Changing a minibinder against the acetyltransferase Pat

A tryptophan next to a pair of loop histidines marks one edge of a binding site on Pat, a protein lysine acetyltransferase from Pseudomonas. Every structure and effect on binding described here is computed by a structure prediction model, so each is a plausible guess rather than a measurement.

The target, possibly a single domain of the protein: MPTLAEHNRQADAAYKEAAPHEHWIDELKDGRHVLIRPLTAADREREYDFIKNLSPESRHARFLGEINEPGKRLMDQLMNVDNQHRMAFIALVHDNGKLIEIGVARYAEAKEHECECAVTVADNWQQQGLGYILMQHLIKAARANGFKRMYTIDGATNSRLRDLTRDLGFHGVIDPNDSTQVISSKTL

The starting binder, 63 residues long: MKIRPGAPLPELREAAREMLRELERERYPSSVIGFMREIAESENSTAANLREALEDVLAHLES

Modelled complex:
């Protein structure tokens, strides 16, 4: 099996050779298959189930709070995408007769030409290169939509996310207003 | 290939098998064939779930 770094380099090459489009089917590091596409309104139940089924640790890393399941307000916010100012790509696998969501990367405009991003992969699917693939699609979409800077703010102890953002070319700095957080940013 | 609106499960299963055969015949990437095979060989799909999965694969092929 390829190392994670080797898988990411292979994904880079495949991404550069493919025409820009909305749907991708890729193979994860362990050989499992994933469909990646933009989030649509029909995915509300999938997004709800995805968040509910995250470990408490993964939910906390994404939402920085104690939630067991997302409420209506959070779901409305997560489903509020226009594919220009707010965009999300979801990753789907076939499991027991249906497609289930195992990862998501999204951005939202923070101010003119600048967006904030987040990426989450379900616990059992981590370290397969999926976060890297999702973020590559998100970055390409943000560039196409005119953004010049993308950033994310996360806990300083989240070493897995730090490794991912470093591999994607983000530069991280300690948040000057909260030393428990790191601001990672990339010029697009 | 097109999926008839309202097609019942047996018809959807046959469509899935035909899509898989076509992808293999046209030598699509192994990831696409593998994904389609997982769908076509599942015995637990409802008609709604199978239709949705097939439509997602078709959208990929058309993009």
């Amino acid at each position: 099996m390829p190392t994670l770094a080797e898988h990411n380099r292979q994904a880079d090459a495949a991404y550069k050779e493919a025409a820009p489009h909305e749907h991708w089917i890729d193979e994860l590091k362990d050989g499992r298959h994933v469909l990646i596409r933009p989030l649509t309104a029909a995915d509300r139940e999938r997004e709800y189930d995805f968040i509910k089924n995250l470990s408490p640790e993964s939910r906390h890393a994404r939402f920085l709070g104690e939630i067991n399941e997302p409420g209506k307000r959070l779901m409305d916010q997560l489903m509020n995408v226009d594919n220009q100012h707010r965009m999300a790509f979801i990753a789907l696998v076939h499991d027991n007769g249906k497609l289930i969501e195992i990862g998501v990367a999204r951005y939202a405009e923070a101010k003119e030409h600048e967006c904030e991003c987040a990426v989450t992969v379900a616990d059992n699917w981590q370290q397969q290169g999926l976060g890297y693939i999702l973020m590559q699609h998100l970055i390409k979409a943000a560039r196409a939509n005119g953004f010049k800077r993308m950033y994310t703010i996360d806990g300083a102890t989240n070493s897995r996310l730090r490794d991912l953002t470093r591999d994607l070319g983000f530069h991280g700095v300690i948040d000057p207003n909260d030393s428990t957080q790191v601001i990672s940013s990339k010029t697009l | 290939m097109k999926i008839r609106p309202g097609a019942p499960l047996p018809e959807l299963r046959e469509a899935a098998r035909e899509m898989l055969r076509e992808l293999e015949r046209e030598r699509y990437p192994s990831s696409v064939i593998g994904f389609m095979r997982e769908i076509a060989e599942s015995e637990n799909s409802t008609a709604a779930n199978l239709r949705e999965a097939l439509e997602d694969v078709l959208a990929h092929l058309e993009s």

The binder's second and third helices lie across target strands carrying W24, I25, H33, L35 and L99, while the loop between those helices meets target H94, N96 and G97. Each step changes the reference, meaning the best design so far, and is judged against it.

Step 1 changes binder S to F at position 31, G to L at 34, N to K at 44 and H to L at 60. S31 and H60 hydrogen-bond to the target backbone at I25 and H23, N44 bonds to target N96, and G34 grazes target H33. The modelled interface deteriorates sharply. No reliable binding arrangement emerges, so no single change can be blamed.

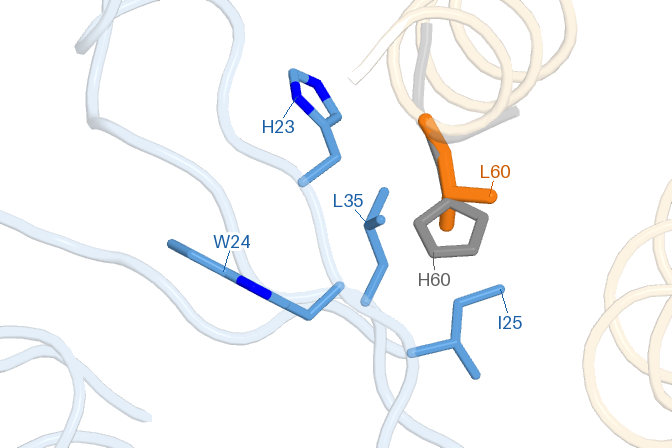
H to L at position 60 beside target H23, W24, I25 and L35, with the old side chain gray, the new one orange and target residues blue. The close-ups each come from a single predicted structure, whose polar contacts are dashed; the text counts only contacts that most of the models share.

Step 2 changes F to M at position 35, E to I at 38, S to R at 42 and E to F at 52. F35 rests on target I25, H33, L35 and L99, while the others make polar links to target H33, G97 and R46, respectively. This is predicted to impair binding severely. The binder's placement becomes uncertain, perhaps because central packing and the surrounding bonds are disturbed together.

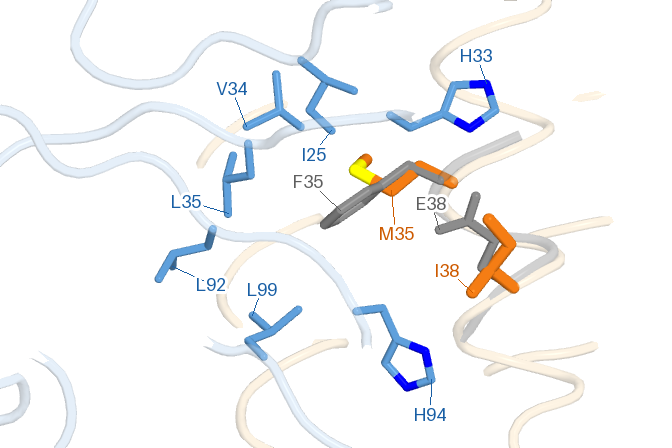
F to M at position 35 and E to I at 38, overlaid on the earlier pose, near target I25, H33, L35, H94 and L99.

Step 3 changes E to Y at position 38 and N to E at 49. E38 hydrogen-bonds to target H33, and N49 lies against target K98. The modelled interaction gets weaker. Y38 touches target H94 instead and E49 stays against K98, while binder S31 loses its backbone bond. The missing hydrogen bonds may be responsible.

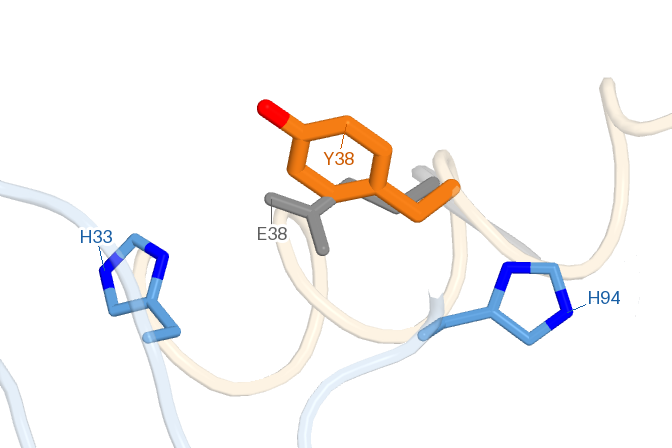
E to Y at position 38, with target H33 and H94.

Step 4 changes only S to N at position 42, a loop residue bonded to the backbone of target G97. The modelled interface deteriorates. N42 still touches G97 but bonds to target N96, and binder V32 leaves target I25. The new bond may be a poor substitute for the backbone one.

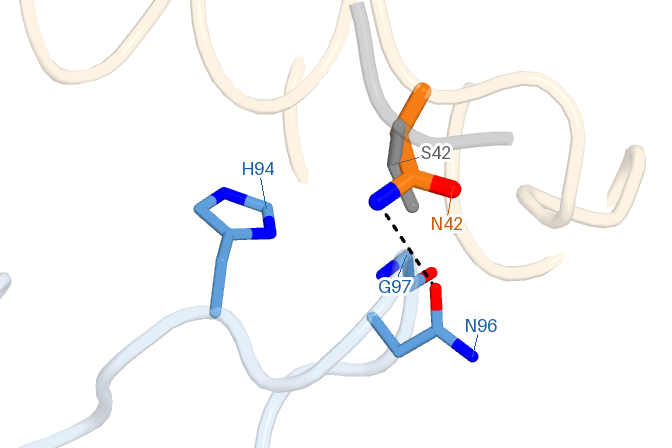
S to N at position 42, with target H94, N96 and G97.

Step 5 changes E to L at position 38, E to Q at 52, H to G at 60 and S to E at 63. On the target, E38 bonds to H33, E52 pairs with R46, H60 covers H23 through I25, and S63 touches H21. The modelled interaction gets much weaker, with no dependable placement. Stripping away packing and polar links at once is a plausible cause.

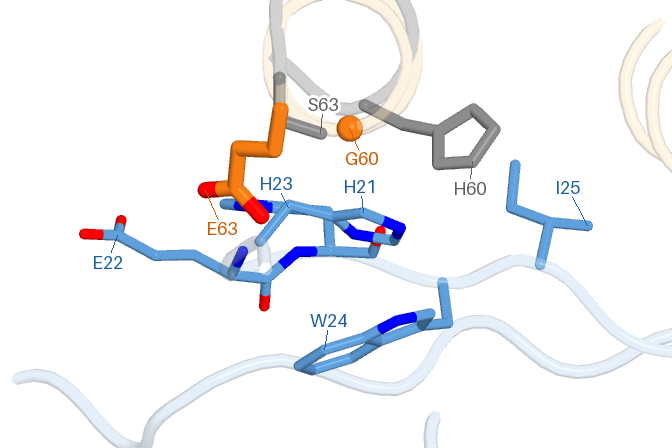
H to G at position 60 and S to E at 63, overlaid on the earlier pose, beside target H21 through I25.

Step 6 changes H to V at position 60 alone. The histidine, late in the third helix, lies on target H23, W24 and I25 and bonds to the H23 backbone. The modelled interface improves greatly, and this design becomes the reference. V60 keeps those neighbours and adds target L35. A compact, nonpolar side chain apparently suits this patch enough to outweigh the hydrogen bonds lost at binder positions 31, 38 and 60.

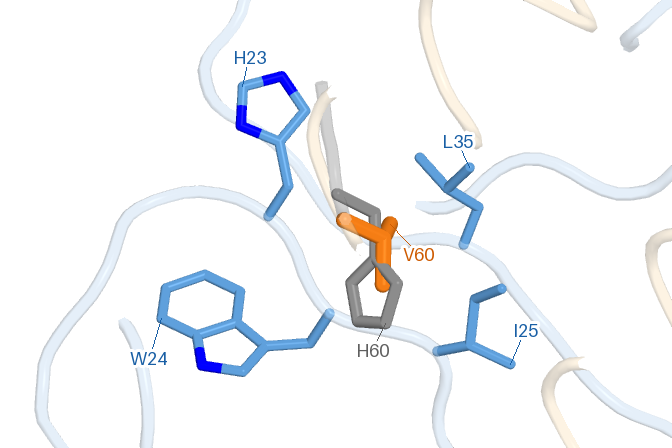
H to V at position 60, with target H23, W24, I25 and L35.

Step 7 changes E to N at position 38, A to W at 53, V to L at 60 and S to N at 63. On the target, E38 now grazes H94, A53 meets L99, V60 covers the W24 patch and S63 touches H21. Predicted binding is strongly impaired, and the binder cannot be placed reliably. Larger side chains at 53 and 60 may crowd the interface, though neither is tested alone.

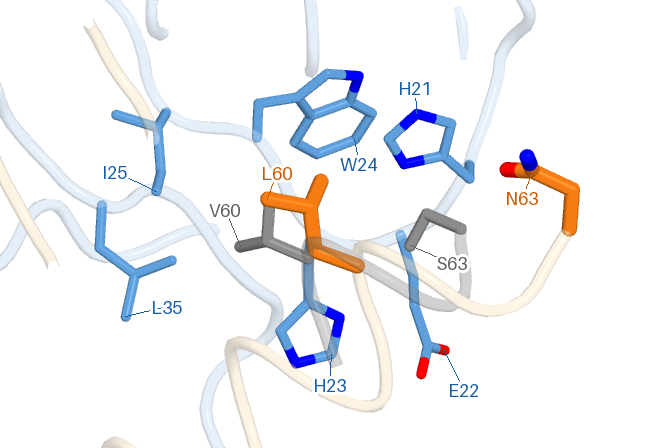
V to L at position 60 and S to N at 63, near target H21, H23, W24 and I25.

Step 8 changes D to L at position 56, where aspartate touches target L35 and L99 and forms a salt bridge with target R37. The modelled interaction is essentially unchanged, so the reference stays. L56 merely leans on R37, suggesting that this salt bridge is dispensable.

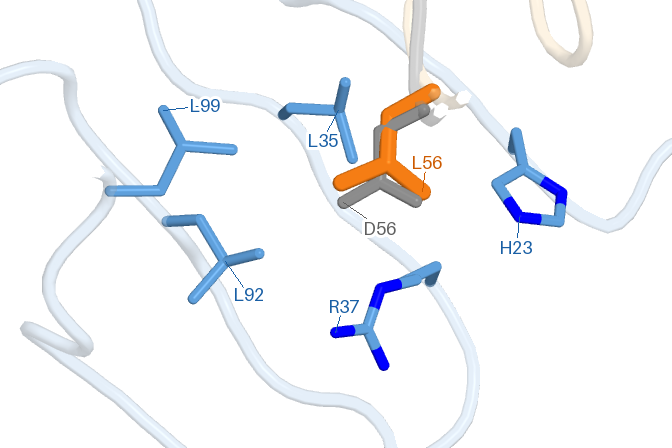
D to L at position 56, near target L35, R37 and L99.

Step 9 changes S to Y at position 31 and A to Q at 59, which touch target H33 and H23, respectively. The pair is predicted to impair binding. Both contacts survive and Y31 also reaches target I25, so the contacts do not explain the loss.

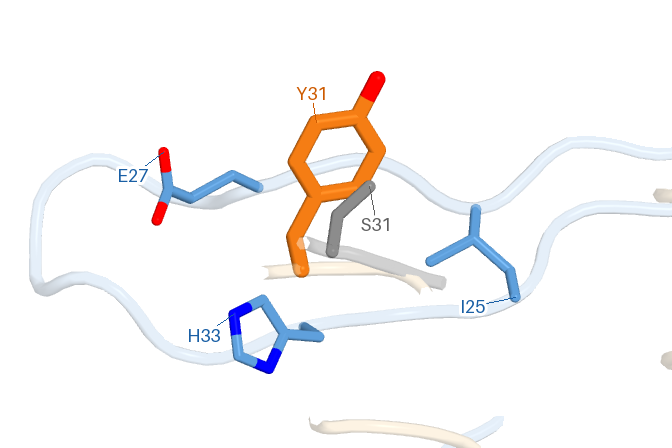
S to Y at position 31, with target I25, E27 and H33.

Step 10 changes I to N at position 39, which sits against target H94. The modelled interaction weakens. N39 still meets H94, but binder S31, F35 and S45 lose contacts while E38 and E52 gain some. A polar amide probably supports the local packing less well than isoleucine.

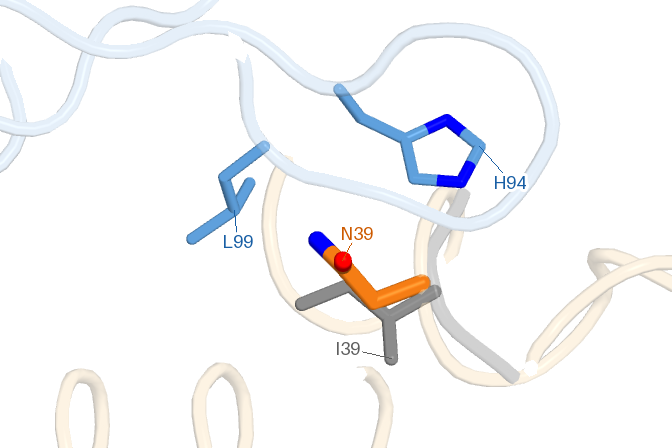
I to N at position 39, with target H94 and L99.

Step 11 changes S to A at position 31 and S to N at 42. S31 touches target H33, and S42 bonds to the target G97 backbone. Predicted binding holds about level, and neither change is kept. A31 stays on H33, while N42 bonds to both target N96 and the G97 backbone. Retaining that backbone bond may explain the contrast with step 4.

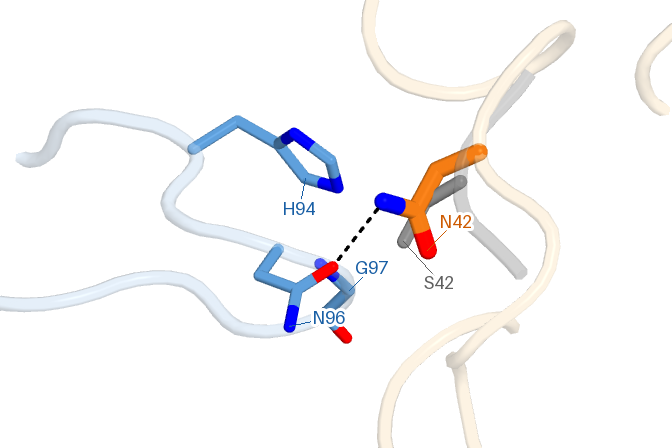
S to N at position 42, beside target H94, N96 and G97.

Step 12 changes M to L at position 19 and S to F at 45. M19 has no lasting target contact, and S45 bonds to the backbone of target G97. The modelled interaction gets stronger, and both changes enter the reference. F45 spreads over target H94, G97 and K98, while binder S42 switches its bond to H94 and binder I39 leaves that histidine. The ring's broad surface is the likelier cause, although L19 could help indirectly.

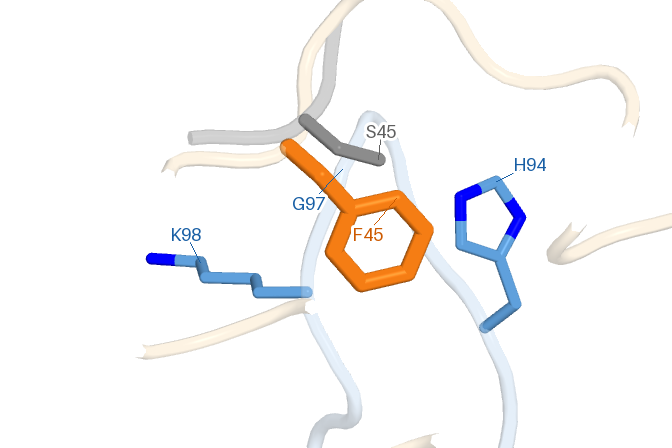
S to F at position 45, with target H94, G97 and K98.

Step 13 changes V to I at position 32, F to S at 45, V to Y at 57 and V to Q at 60. On the target, V32 touches I25, F45 covers H94, G97 and K98, V57 grazes L35, and V60 occupies the W24 patch. The modelled interface deteriorates badly, leaving no trustworthy arrangement. Making 45 and 60 polar could contribute, as could the bulk at 57.

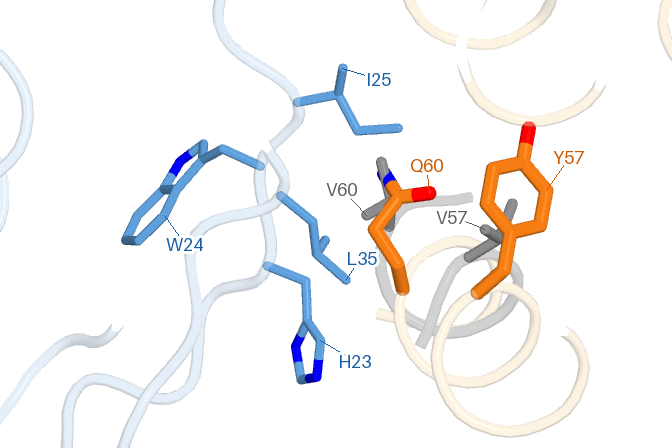
V to Q at position 60 and V to Y at 57, with target H23, W24, I25 and L35.

Step 14 changes L to V at position 23, S to D at 42, D to G at 56 and E to A at 62. S42 bonds to target H94, D56 pairs with target R37, and the other two make no persistent target contact. The set is predicted to improve binding and becomes the reference. D42 bonds to both H94 and the target G97 backbone, G56 makes little contact, and binder S31 and E38 regain their hydrogen bonds. A carboxylate can accept bonds from several donors, which may explain the gain, but its share is not isolated.

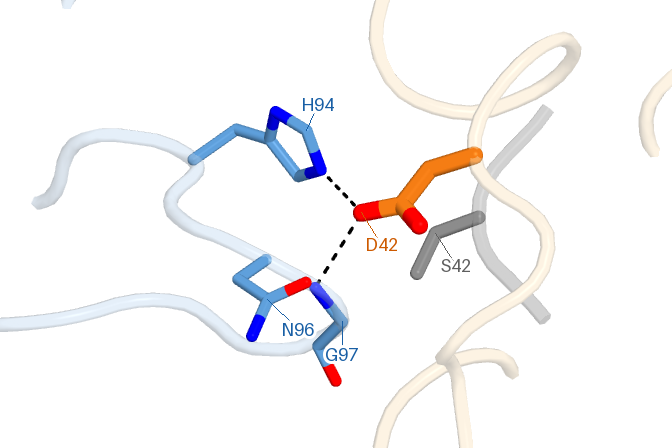
S to D at position 42, with target H94, N96 and G97.

Step 15 changes S to T at position 31, D to S at 42, F to S at 45 and V to F at 60. On the target, S31 bonds to the I25 backbone, D42 and F45 hold H94 and G97, and V60 covers H23 through I25. The modelled interaction gets weaker. F60 keeps the same neighbours, but T31 shifts to target E27 and H33, S42 retains only the G97 bond, and S45 scarcely reaches the target. The looser hold around H94 may be costly.

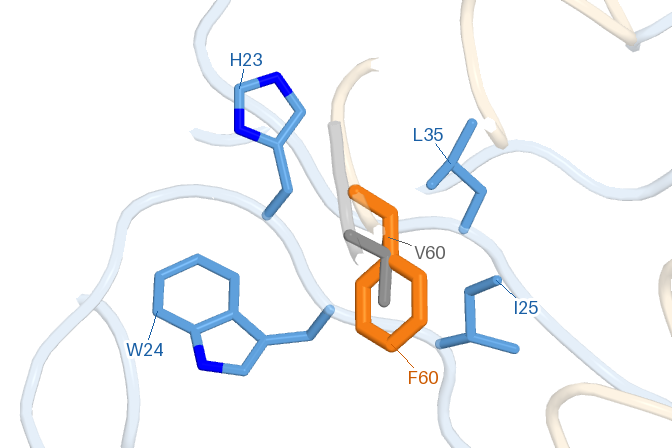
V to F at position 60, with target H23, W24, I25 and L35.

Step 16 changes E to T at position 38, where glutamate bonds to target H33 and touches target H94. This is predicted to impair binding. T38 keeps only the H94 contact, and binder F35 and S63 slip from target L99 and H21. Threonine is probably too short to span both histidines.

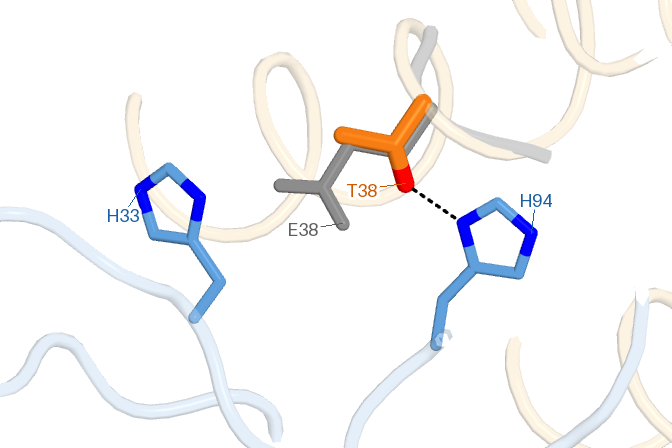
E to T at position 38, with target H33 and H94.

Step 17 changes G to T at position 34, D to N at 42, F to E at 45 and G to L at 56. On the target, G34 skims H33, G56 skims H23 and L35, and D42 and F45 engage H94 and G97. The modelled interaction becomes far weaker. T34 and L56 gain packing and N42 keeps the G97 bond, but the H94 bond disappears, E45 touches only G97, and binder E38 loses its bond to H33. Poorer engagement of target H33 and H94 may be the reason.

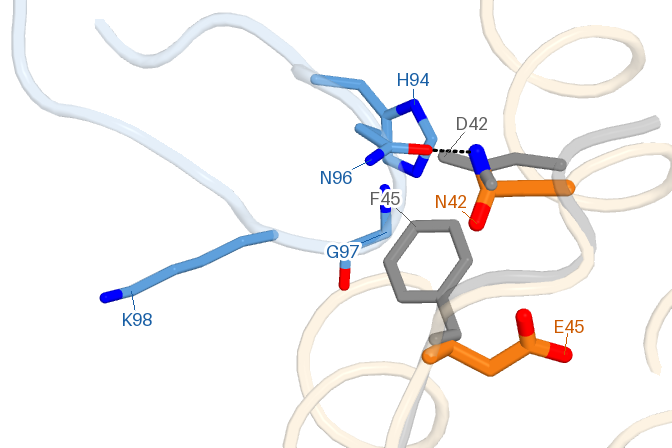
D to N at position 42 and F to E at 45, with target H94, N96, G97 and K98.

Step 18 changes V to L at position 23, S to A at 31, F to M at 45 and A to I at 59. Binder V23 has no stable target contact, S31 bonds to the target I25 backbone, F45 covers target H94 and G97, and A59 touches target H23. The modelled interface deteriorates. I59 stays on H23, but A31 lacks the bonding hydroxyl and M45 misses H94, either of which could matter.

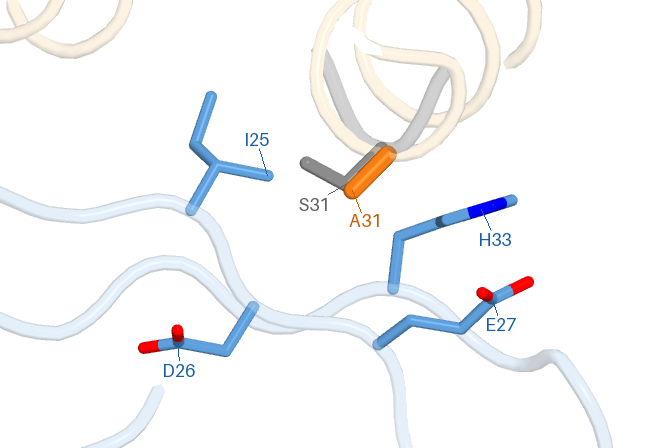
S to A at position 31, with target I25, D26, E27 and H33.

The best design overall comes from step 14, with a confidently modelled interface and much stronger predicted binding than the start. It carries V60 from step 6, L19 and F45 from step 12, and V23, D42, G56 and A62 from step 14.

Its sequence: MKIRPGAPLPELREAARELLREVERERYPSSVIGFMREIAEDENFTAANLREALEGVLAVLAS

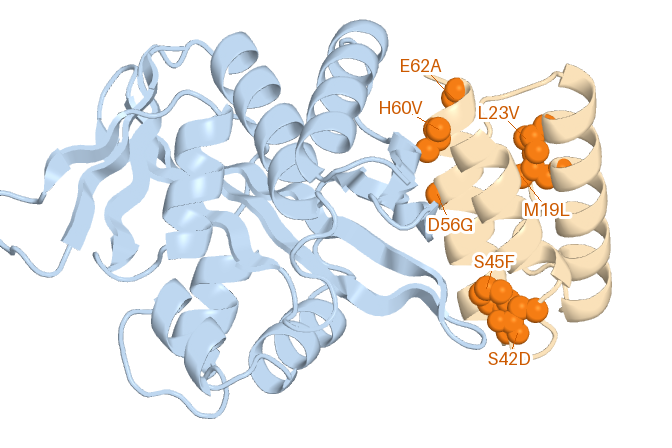
The whole final complex, with the target pale blue, the binder pale orange and side chains that differ from the start as orange spheres.

Against this target, the predictions most clearly favor a compact, nonpolar valine at binder position 60, facing target H23, W24 and I25. With less certainty, because changes came in groups, they favor phenylalanine at 35 over the target strands, phenylalanine at 45 on target H94 and G97, and aspartate at 42 bonding to that same pair. Glutamate at 38 reaches target H33, a small serine suits 31, and isoleucine fares better than asparagine at 39, whereas position 56 needs no salt bridge. The predictions argue against shortening 38, giving up the ring at 45, placing bulky or polar residues at 60, and replacing several of these main contacts at once.